User: A loop glutamate, salt-bridged to antibody arginines, stands out at this site on the putative regulatory protein DCG85_01220 from Eubacteriales.

Target: MSFLLHIGFNNFVNKDKIISILTPDSAPVKRMIASARESGKIIDATLGRKTKSVIVCENDSIVLAALTPETIAQRAEEMENG

Starting antibody Fv: VH: EVQLVESGGGLVQPGGSLRLSCAASGFTISDYRMSWVRQAPGKGLEWVSVIRITGKILYADSVKGRFTISRHNSKNTLYLQMNSLRAEDTAVYYCARTRLFLLVWGQGTTVTVSS VL: DIVMTQSPSFLSASVGDRVTITCRASQGFKYGFAWYQQKPGKAPKLLIYAGSFLKSGVPSRFSGSGSGTEFTLTISSLQPEDFATYYCQQRDYTARLTFGQGTKLEIK

Backbone model:
Amino acid sequence: MSFLLHIGFNNFVNKDKIISILTPDSAPVKRMIASARESGKIIDATLGRKTKSVIVCENDSIVLAALTPETIAQRAEEMENG
Amino acid sequence: EVQLVESGGGLVQPGGSLRLSCAASGFTISDYRMSWVRQAPGKGLEWVSVIRITGKILYADSVKGRFTISRHNSKNTLYLQMNSLRAEDTAVYYCARTRLFLLVWGQGTTVTVSS
Amino acid sequence: DIVMTQSPSFLSASVGDRVTITCRASQGFKYGFAWYQQKPGKAPKLLIYAGSFLKSGVPSRFSGSGSGTEFTLTISSLQPEDFATYYCQQRDYTARLTFGQGTKLEIK
């Protein structure tokens, strides 16, 4: 059963619509972010804090979060087991 | 209980066509990414195609232009239409449901492409 | 395209041995990374997902680790039922899957 995953600052994403959870550190991911920004596909959920995670979604939107990928992955895993 | 049951495999000549079906139960297929994965006799696993929740589709280069993945939501069934079949397409074909972490497999259906 | 290379392709070991199988990827996606066990005539069985999470019901002698582009599966004390072929698998950000070529493990 799909349900909402908390990604910080009272922002939520549908866990089942996430394709990938990435760090923002590599050149390919930075290019992906830049491209998504140009096409209006960025959803900034950092509330001004440093981006620690890049969440790629089914509709090709890119969600930027201030939680680490490890934290987000752990929360998603707990939801799959709960 | 989540189940995936593949069918439609068989013996077909090179250049022929075959349609595989994957009947899903215990979940709604349009809510998940659905994939086909194949395994040639004595060989490893090879991804074939995915249909994303949005309906966006990706294919492996080895099948692009010859295979078409689709789903029929009211029948809760995934399909793989295989055209212009070649000997190297001989394999067990699995359907799979993909979530963020977990991949659920069917039991497979066998396709043999032989003169 | 992502290329995934497992090593070794074939491994022979004794009951009780510690076994390590390595998978290298041209690009690493830890949270889409999994290890599977496959026995003849059966569909693959999930062991490890998201790089290191143990699937429920899988014995604790199985563990996964990895960083960057290199990931490992370890069996801490090999049992007779562990003879099988092992595959690494990775899902990238487009939802494409890639599999390693497999490691056949024989128990001696």

How should I read the variants?

Model: Structures and binding effects alike are computed estimates, untested by experiment. Numbering is sequential along each chain. Binder residues carry VH or VL, and the rest, like that glutamate, Glu58, are the target's.

User: Does VL Y49F+R91A+A95I reduce the binder's affinity for the target?

Model: Yes, predicted affinity drops sharply. Originally, VL Tyr49 in the framework hydrogen-bonds to Glu77, while in CDR-L3, VL Arg91 bonds to the Ile19 backbone and VL Ala95 grazes Ile19. The replacements cannot make those bonds, a possible cause, but the variant has no reliable modeled placement.

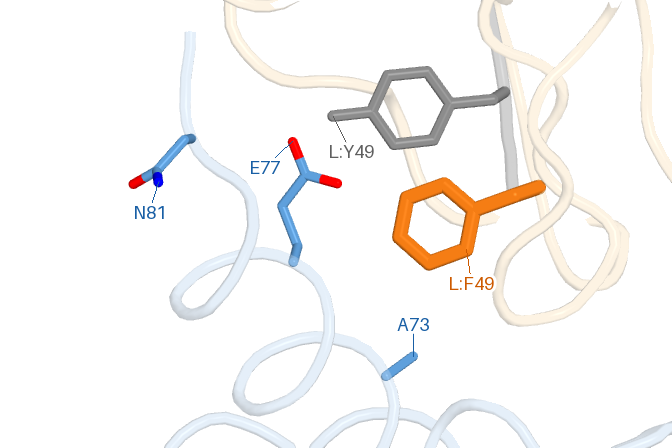
VL Y49F near Ala73, Glu77 and Asn81, with the old side chain gray, the new orange and target residues blue. Only one of the repeated predictions is pictured each time, with dashes for its possible hydrogen bonds; some don't hold up in repeat predictions, and the text doesn't count them.

User: Does VH F101L + VL D92S weaken or strengthen binding?

Model: It weakens predicted binding greatly. VH Phe101 in CDR-H3 lies against helix residues Ala73, Ala76, Glu77 and Glu80, whereas VL Asp92 only brushes Ile19 and Ser20. Leucine may cover the helix less well, but the new contacts are uncertain and neither mutation is isolated.

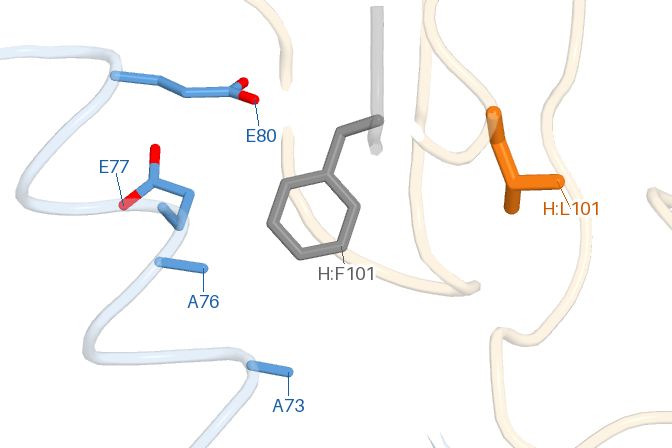
VH F101L overlaid on the earlier pose, with Ala73, Ala76, Glu77 and Glu80.

User: Would you expect VH R52W+R99F+L100R to loosen the binder's hold?

Model: Yes, the modeled hold loosens severely, leaving no dependable pose. VH Arg52 normally pairs with Glu58 and Asp60, VH Arg99 pairs with Asp16, and VH Leu100 rests on Ile18 and Ile21. Removing salt bridges while pushing a charge against isoleucines probably mismatches both surfaces.

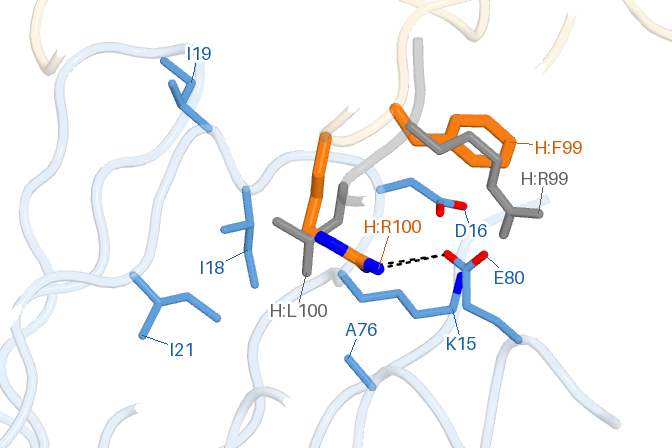
VH R99F+L100R with Asp16, Ile18, Ile21 and their neighbors.

User: Choose one label for VH L102G + VL Y31F+R91Q: beneficial, detrimental, or neutral.

Model: Beneficial, by prediction, and this becomes the current lead. VL Gln91 keeps the Ile19 backbone bond without arginine's charge. VL Phe31 in CDR-L1 retains Pro69, Glu70 and Ala73 and adds Ile21, while VH Gly102 gives up leucine's contact with Glu80. Elsewhere, VH Tyr32 gains Asp16, but VH Lys56 loses its Asp60 salt bridge, and VH Arg52 and VH Phe101 shed some packing. No single mutation can take the credit.

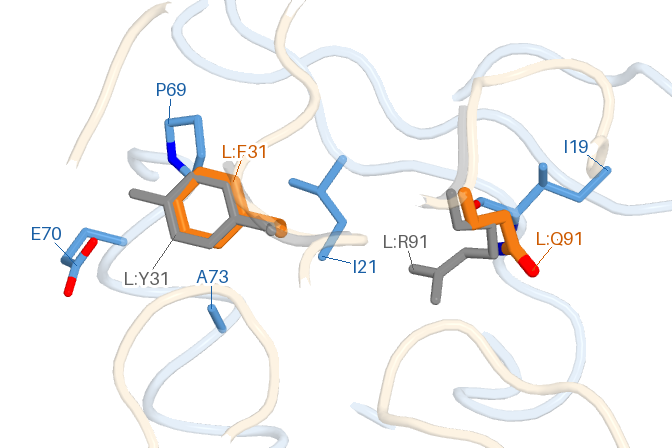
VL Y31F+R91Q with Ile19, Ile21, Pro69, Glu70 and Ala73.

User: Before I order VL Y49R+A95L, does it hurt binding?

Model: No, it is predicted to be essentially neutral, so the current lead stays. Where tyrosine leaned on Glu77, VL Arg49 adds a salt bridge to it, touches Glu80 and hydrogen-bonds to Asn81. VL Leu95 settles against Ile19. However, VH Arg33 loses its hold on Ile18 and Ile19, and VH Ile53 its backbone bond to Glu58, perhaps cancelling the gains.

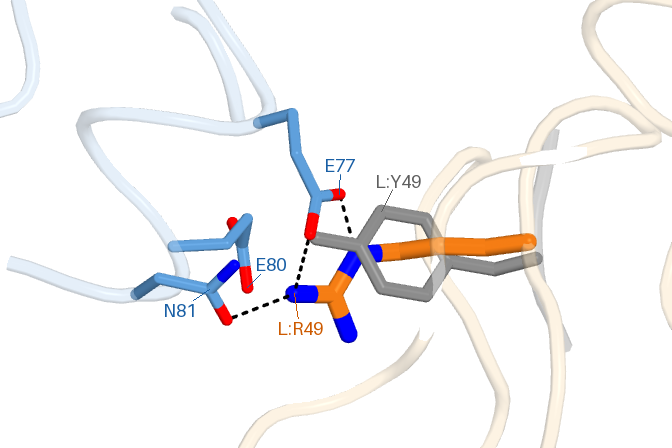
VL Y49R with Glu77, Glu80 and Asn81.

User: Does VH T54N + VL F31N+Q91L strengthen binding?

Model: No, computed binding gets much weaker. VH Asn54 and VL Asn31 gain hydrogen bonds to the backbones of Glu58 and Ile21, respectively. But the ring covering Pro69, Glu70 and Ala73 is gone, and VL Leu91 cannot bond to Ile19. Those losses apparently outweigh the new bonds.

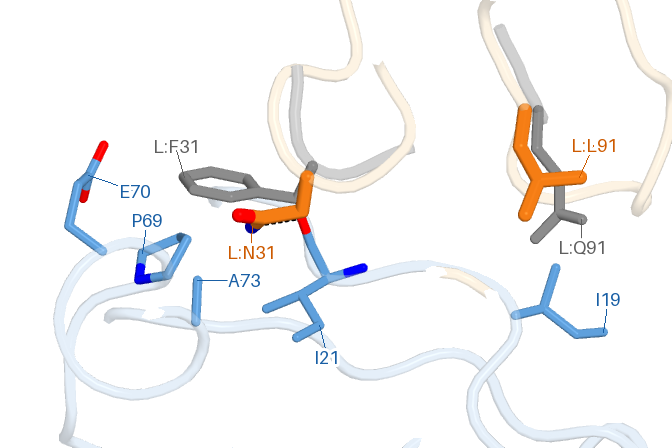
VL F31N+Q91L with Ile19, Ile21, Pro69, Glu70 and Ala73.

User: Does VH R33V+L100Q reduce affinity?

Model: Yes, predicted affinity falls steeply. In the current lead, VH Arg33 in CDR-H1 pairs with Glu58 and bonds to the Ile18 backbone, while VH Leu100 touches Ile21. Valine cannot make those polar links, and glutamine may suit the isoleucine poorly. Without a trustworthy pose, the cause stays open.

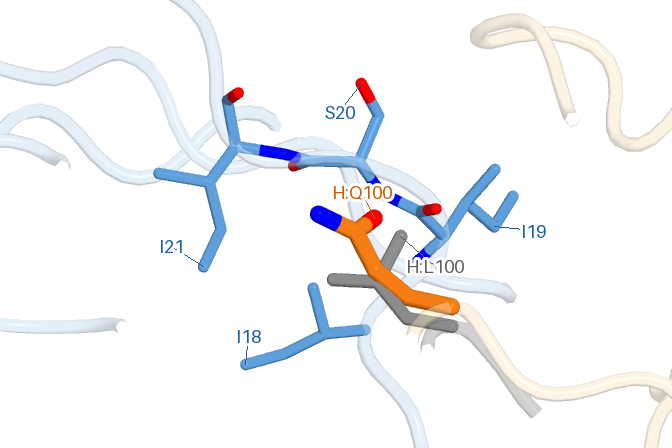
VH L100Q with Ile18, Ile19, Ser20 and Ile21.

User: Does VH Y32L+L100F weaken or strengthen binding?

Model: Neither; predicted binding is steady, and the variant is not kept. VH Leu32 still touches Asp16 but lacks tyrosine's hydrogen bond. VH Phe100 reaches Ile18 as well as Ile21, suggesting that this patch accepts a larger hydrophobic side chain.

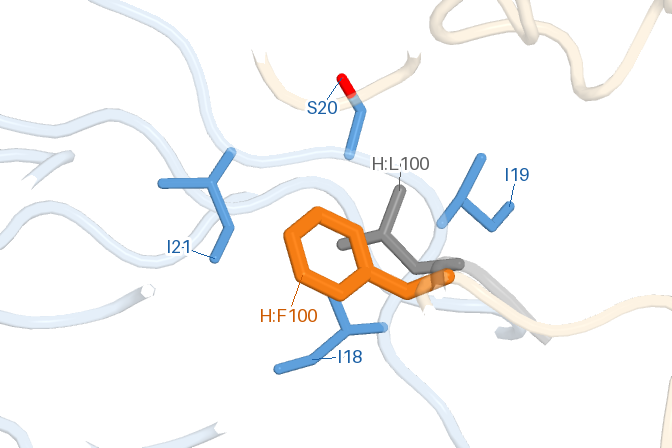
VH L100F with Ile18, Ile19, Ser20 and Ile21.

User: Would you expect VL K30G+Q91F to loosen the hold?

Model: Yes, the modeled hold loosens greatly. VL position 30 only skims the target as either lysine or glycine. VL Phe91 forfeits the Ile19 backbone bond, the likelier cause, since its ring offers that backbone no polar partner. A new backbone bond between VL Phe31 and Ile21 does not appear to compensate.

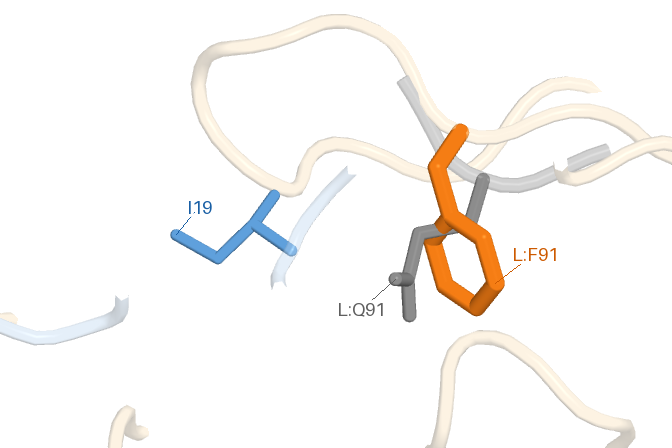
VL Q91F beside Ile19.

User: Is VH I53Y+R99N beneficial, detrimental, or neutral?

Model: Strongly detrimental in the prediction. VH Tyr53 in CDR-H2 adds contact with Lys17 but loses the backbone bond to Glu58. VH Asn99 hardly reaches Asp16, whereas arginine bridged to Asp16 and Glu80. These losses plausibly dominate, even though VH Lys56 regains Asp60.

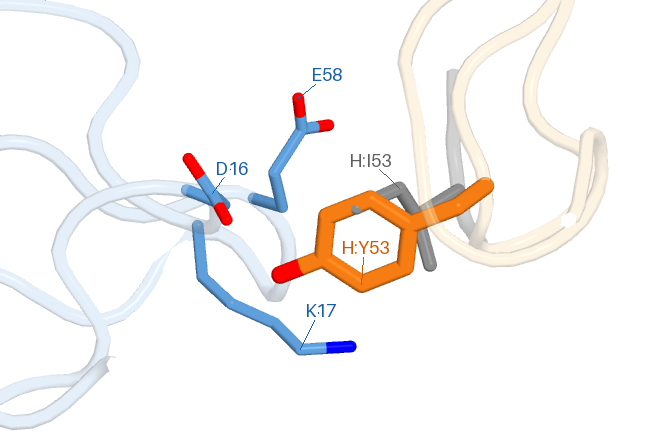
VH I53Y with Asp16, Lys17 and Glu58.

User: Before VH R33A + VL F31Y goes on the order sheet, does it hurt binding?

Model: No, it is predicted to help, and it becomes the current lead. VH Ala33 abandons arginine's Glu58 salt bridge and Ile18 backbone bond, while the restored VL Tyr31 covers the same residues as phenylalanine. VH Ile53 gains Lys17, VH Leu100 gains Ile19, and VL Tyr49 shifts from Glu77 to Glu80. Alanine may let its neighbors settle closer, but the contacts do not clearly explain the improvement.

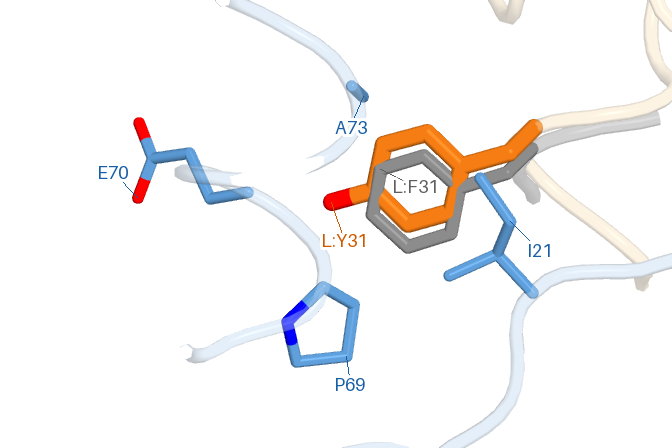
VL F31Y with Ile21, Pro69, Glu70 and Ala73.

User: Does VL D92G+A95G strengthen binding?

Model: No, computed binding stays about the same, and the current lead stands. Both CDR-L3 positions merely graze the strand around Ile19 before and after, so their side chains probably contribute little. VL Tyr49 regains Glu77 while VL Tyr31 loses Ile21.

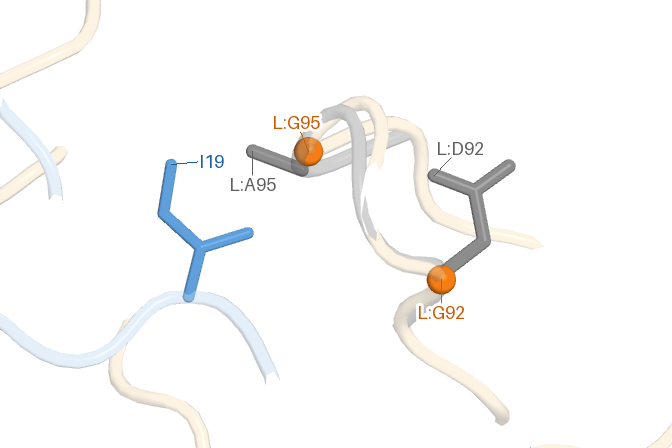
VL D92G+A95G beside Ile19.

User: Does VH R99Y + VL F53Y reduce affinity?

Model: Yes, expected affinity decreases sharply, with no reliable placement. VL Phe53 in CDR-L2 lies along Ala73, Gln74 and Glu77, and tyrosine adds only a hydroxyl there. Replacing VH Arg99 removes the charge that pairs with Asp16 and Glu80, which seems the greater loss, though the effects are not separated.

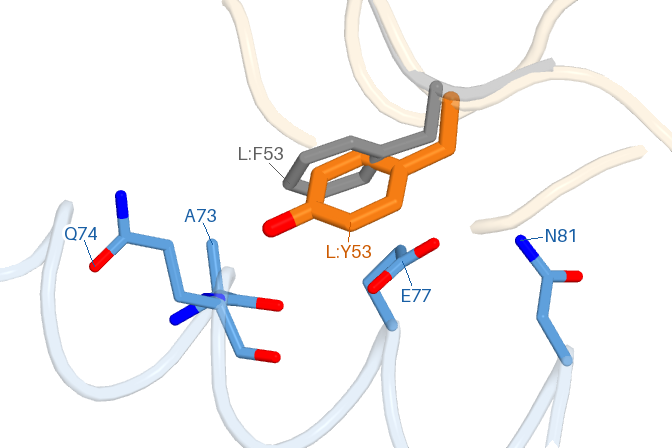
VL F53Y overlaid on the earlier pose, with Ala73, Gln74, Glu77 and Asn81.

User: Does VL Y49I+F53T weaken or strengthen binding?

Model: It weakens predicted binding. VL Ile49 touches Glu77 in place of tyrosine's Glu80 contact and Asn81 hydrogen bond. VL Thr53 hydrogen-bonds to Glu77 but no longer covers Ala73 and Gln74. The smaller side chains presumably span too little of the helix.

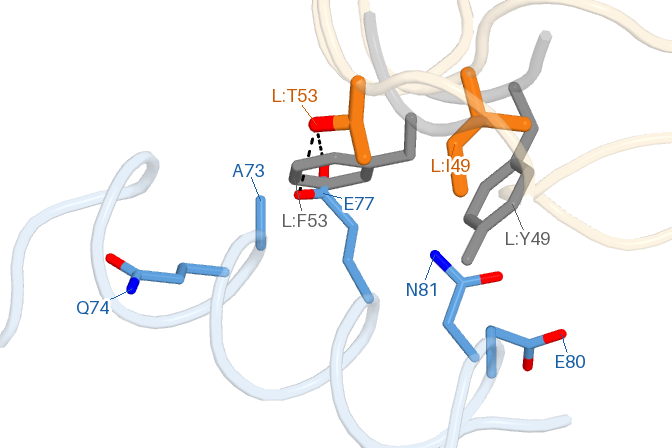
VL Y49I+F53T with Ala73, Gln74, Glu77, Glu80 and Asn81.

User: Would you expect VH L100E + VL Y49S+T94R to loosen the hold?

Model: Yes, the predicted hold is far looser, and the new contacts cannot be trusted. VH Leu100 lies along Ile18 through Ile21, where burying glutamate would probably be costly. Serine is likely too short to replace VL Tyr49 at Glu80 and Asn81, while VL T94R adds bulk and charge at a marginal Ile19 contact.

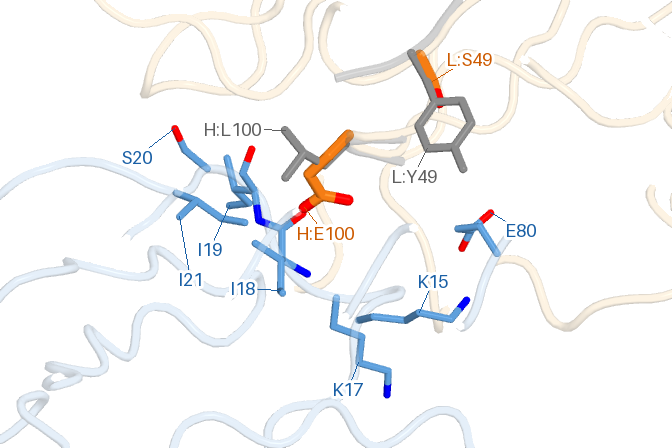
VH L100E + VL Y49S overlaid on the earlier pose, with Ile18, Ile19, Ile21 and Glu80 among the residues drawn.

User: Which design comes out best, and what does this target want?

Model: The design carrying VH R33A+L102G + VL R91Q, with VL Tyr31 restored, has a confidently modeled interface and is predicted to bind far better than the start.

Its sequence: VH: EVQLVESGGGLVQPGGSLRLSCAASGFTISDYAMSWVRQAPGKGLEWVSVIRITGKILYADSVKGRFTISRHNSKNTLYLQMNSLRAEDTAVYYCARTRLFGLVWGQGTTVTVSS VL: DIVMTQSPSFLSASVGDRVTITCRASQGFKYGFAWYQQKPGKAPKLLIYAGSFLKSGVPSRFSGSGSGTEFTLTISSLQPEDFATYYCQQQDYTARLTFGQGTKLEIK

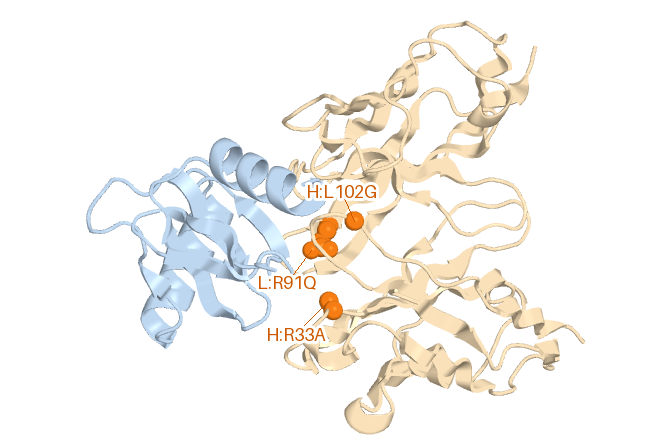
The whole final complex, target pale blue and binder pale orange, with side chains that differ from the start as orange spheres.

Because the mutations come in groups, each position's preference is an inference. Along Ile18 to Ile21, the predictions favor a hydrophobic leucine or phenylalanine at VH 100 and a hydrogen-bonding side chain, such as glutamine, at VL 91. For the acidic residues, they favor keeping VH Arg99 against Asp16 and Glu80, and VH Arg52 against Glu58 and Asp60, with VH Ile53 alongside. On the helix, they favor aromatic rings at VL 31, VL 53 and VH 101, plus tyrosine or arginine at VL 49. VH 33 and VH 102 can be small.

They argue against polar or charged residues at VH 100, nonpolar ones at VL 91, removing the charge at VH 99, and trading broad helix packing for isolated hydrogen bonds.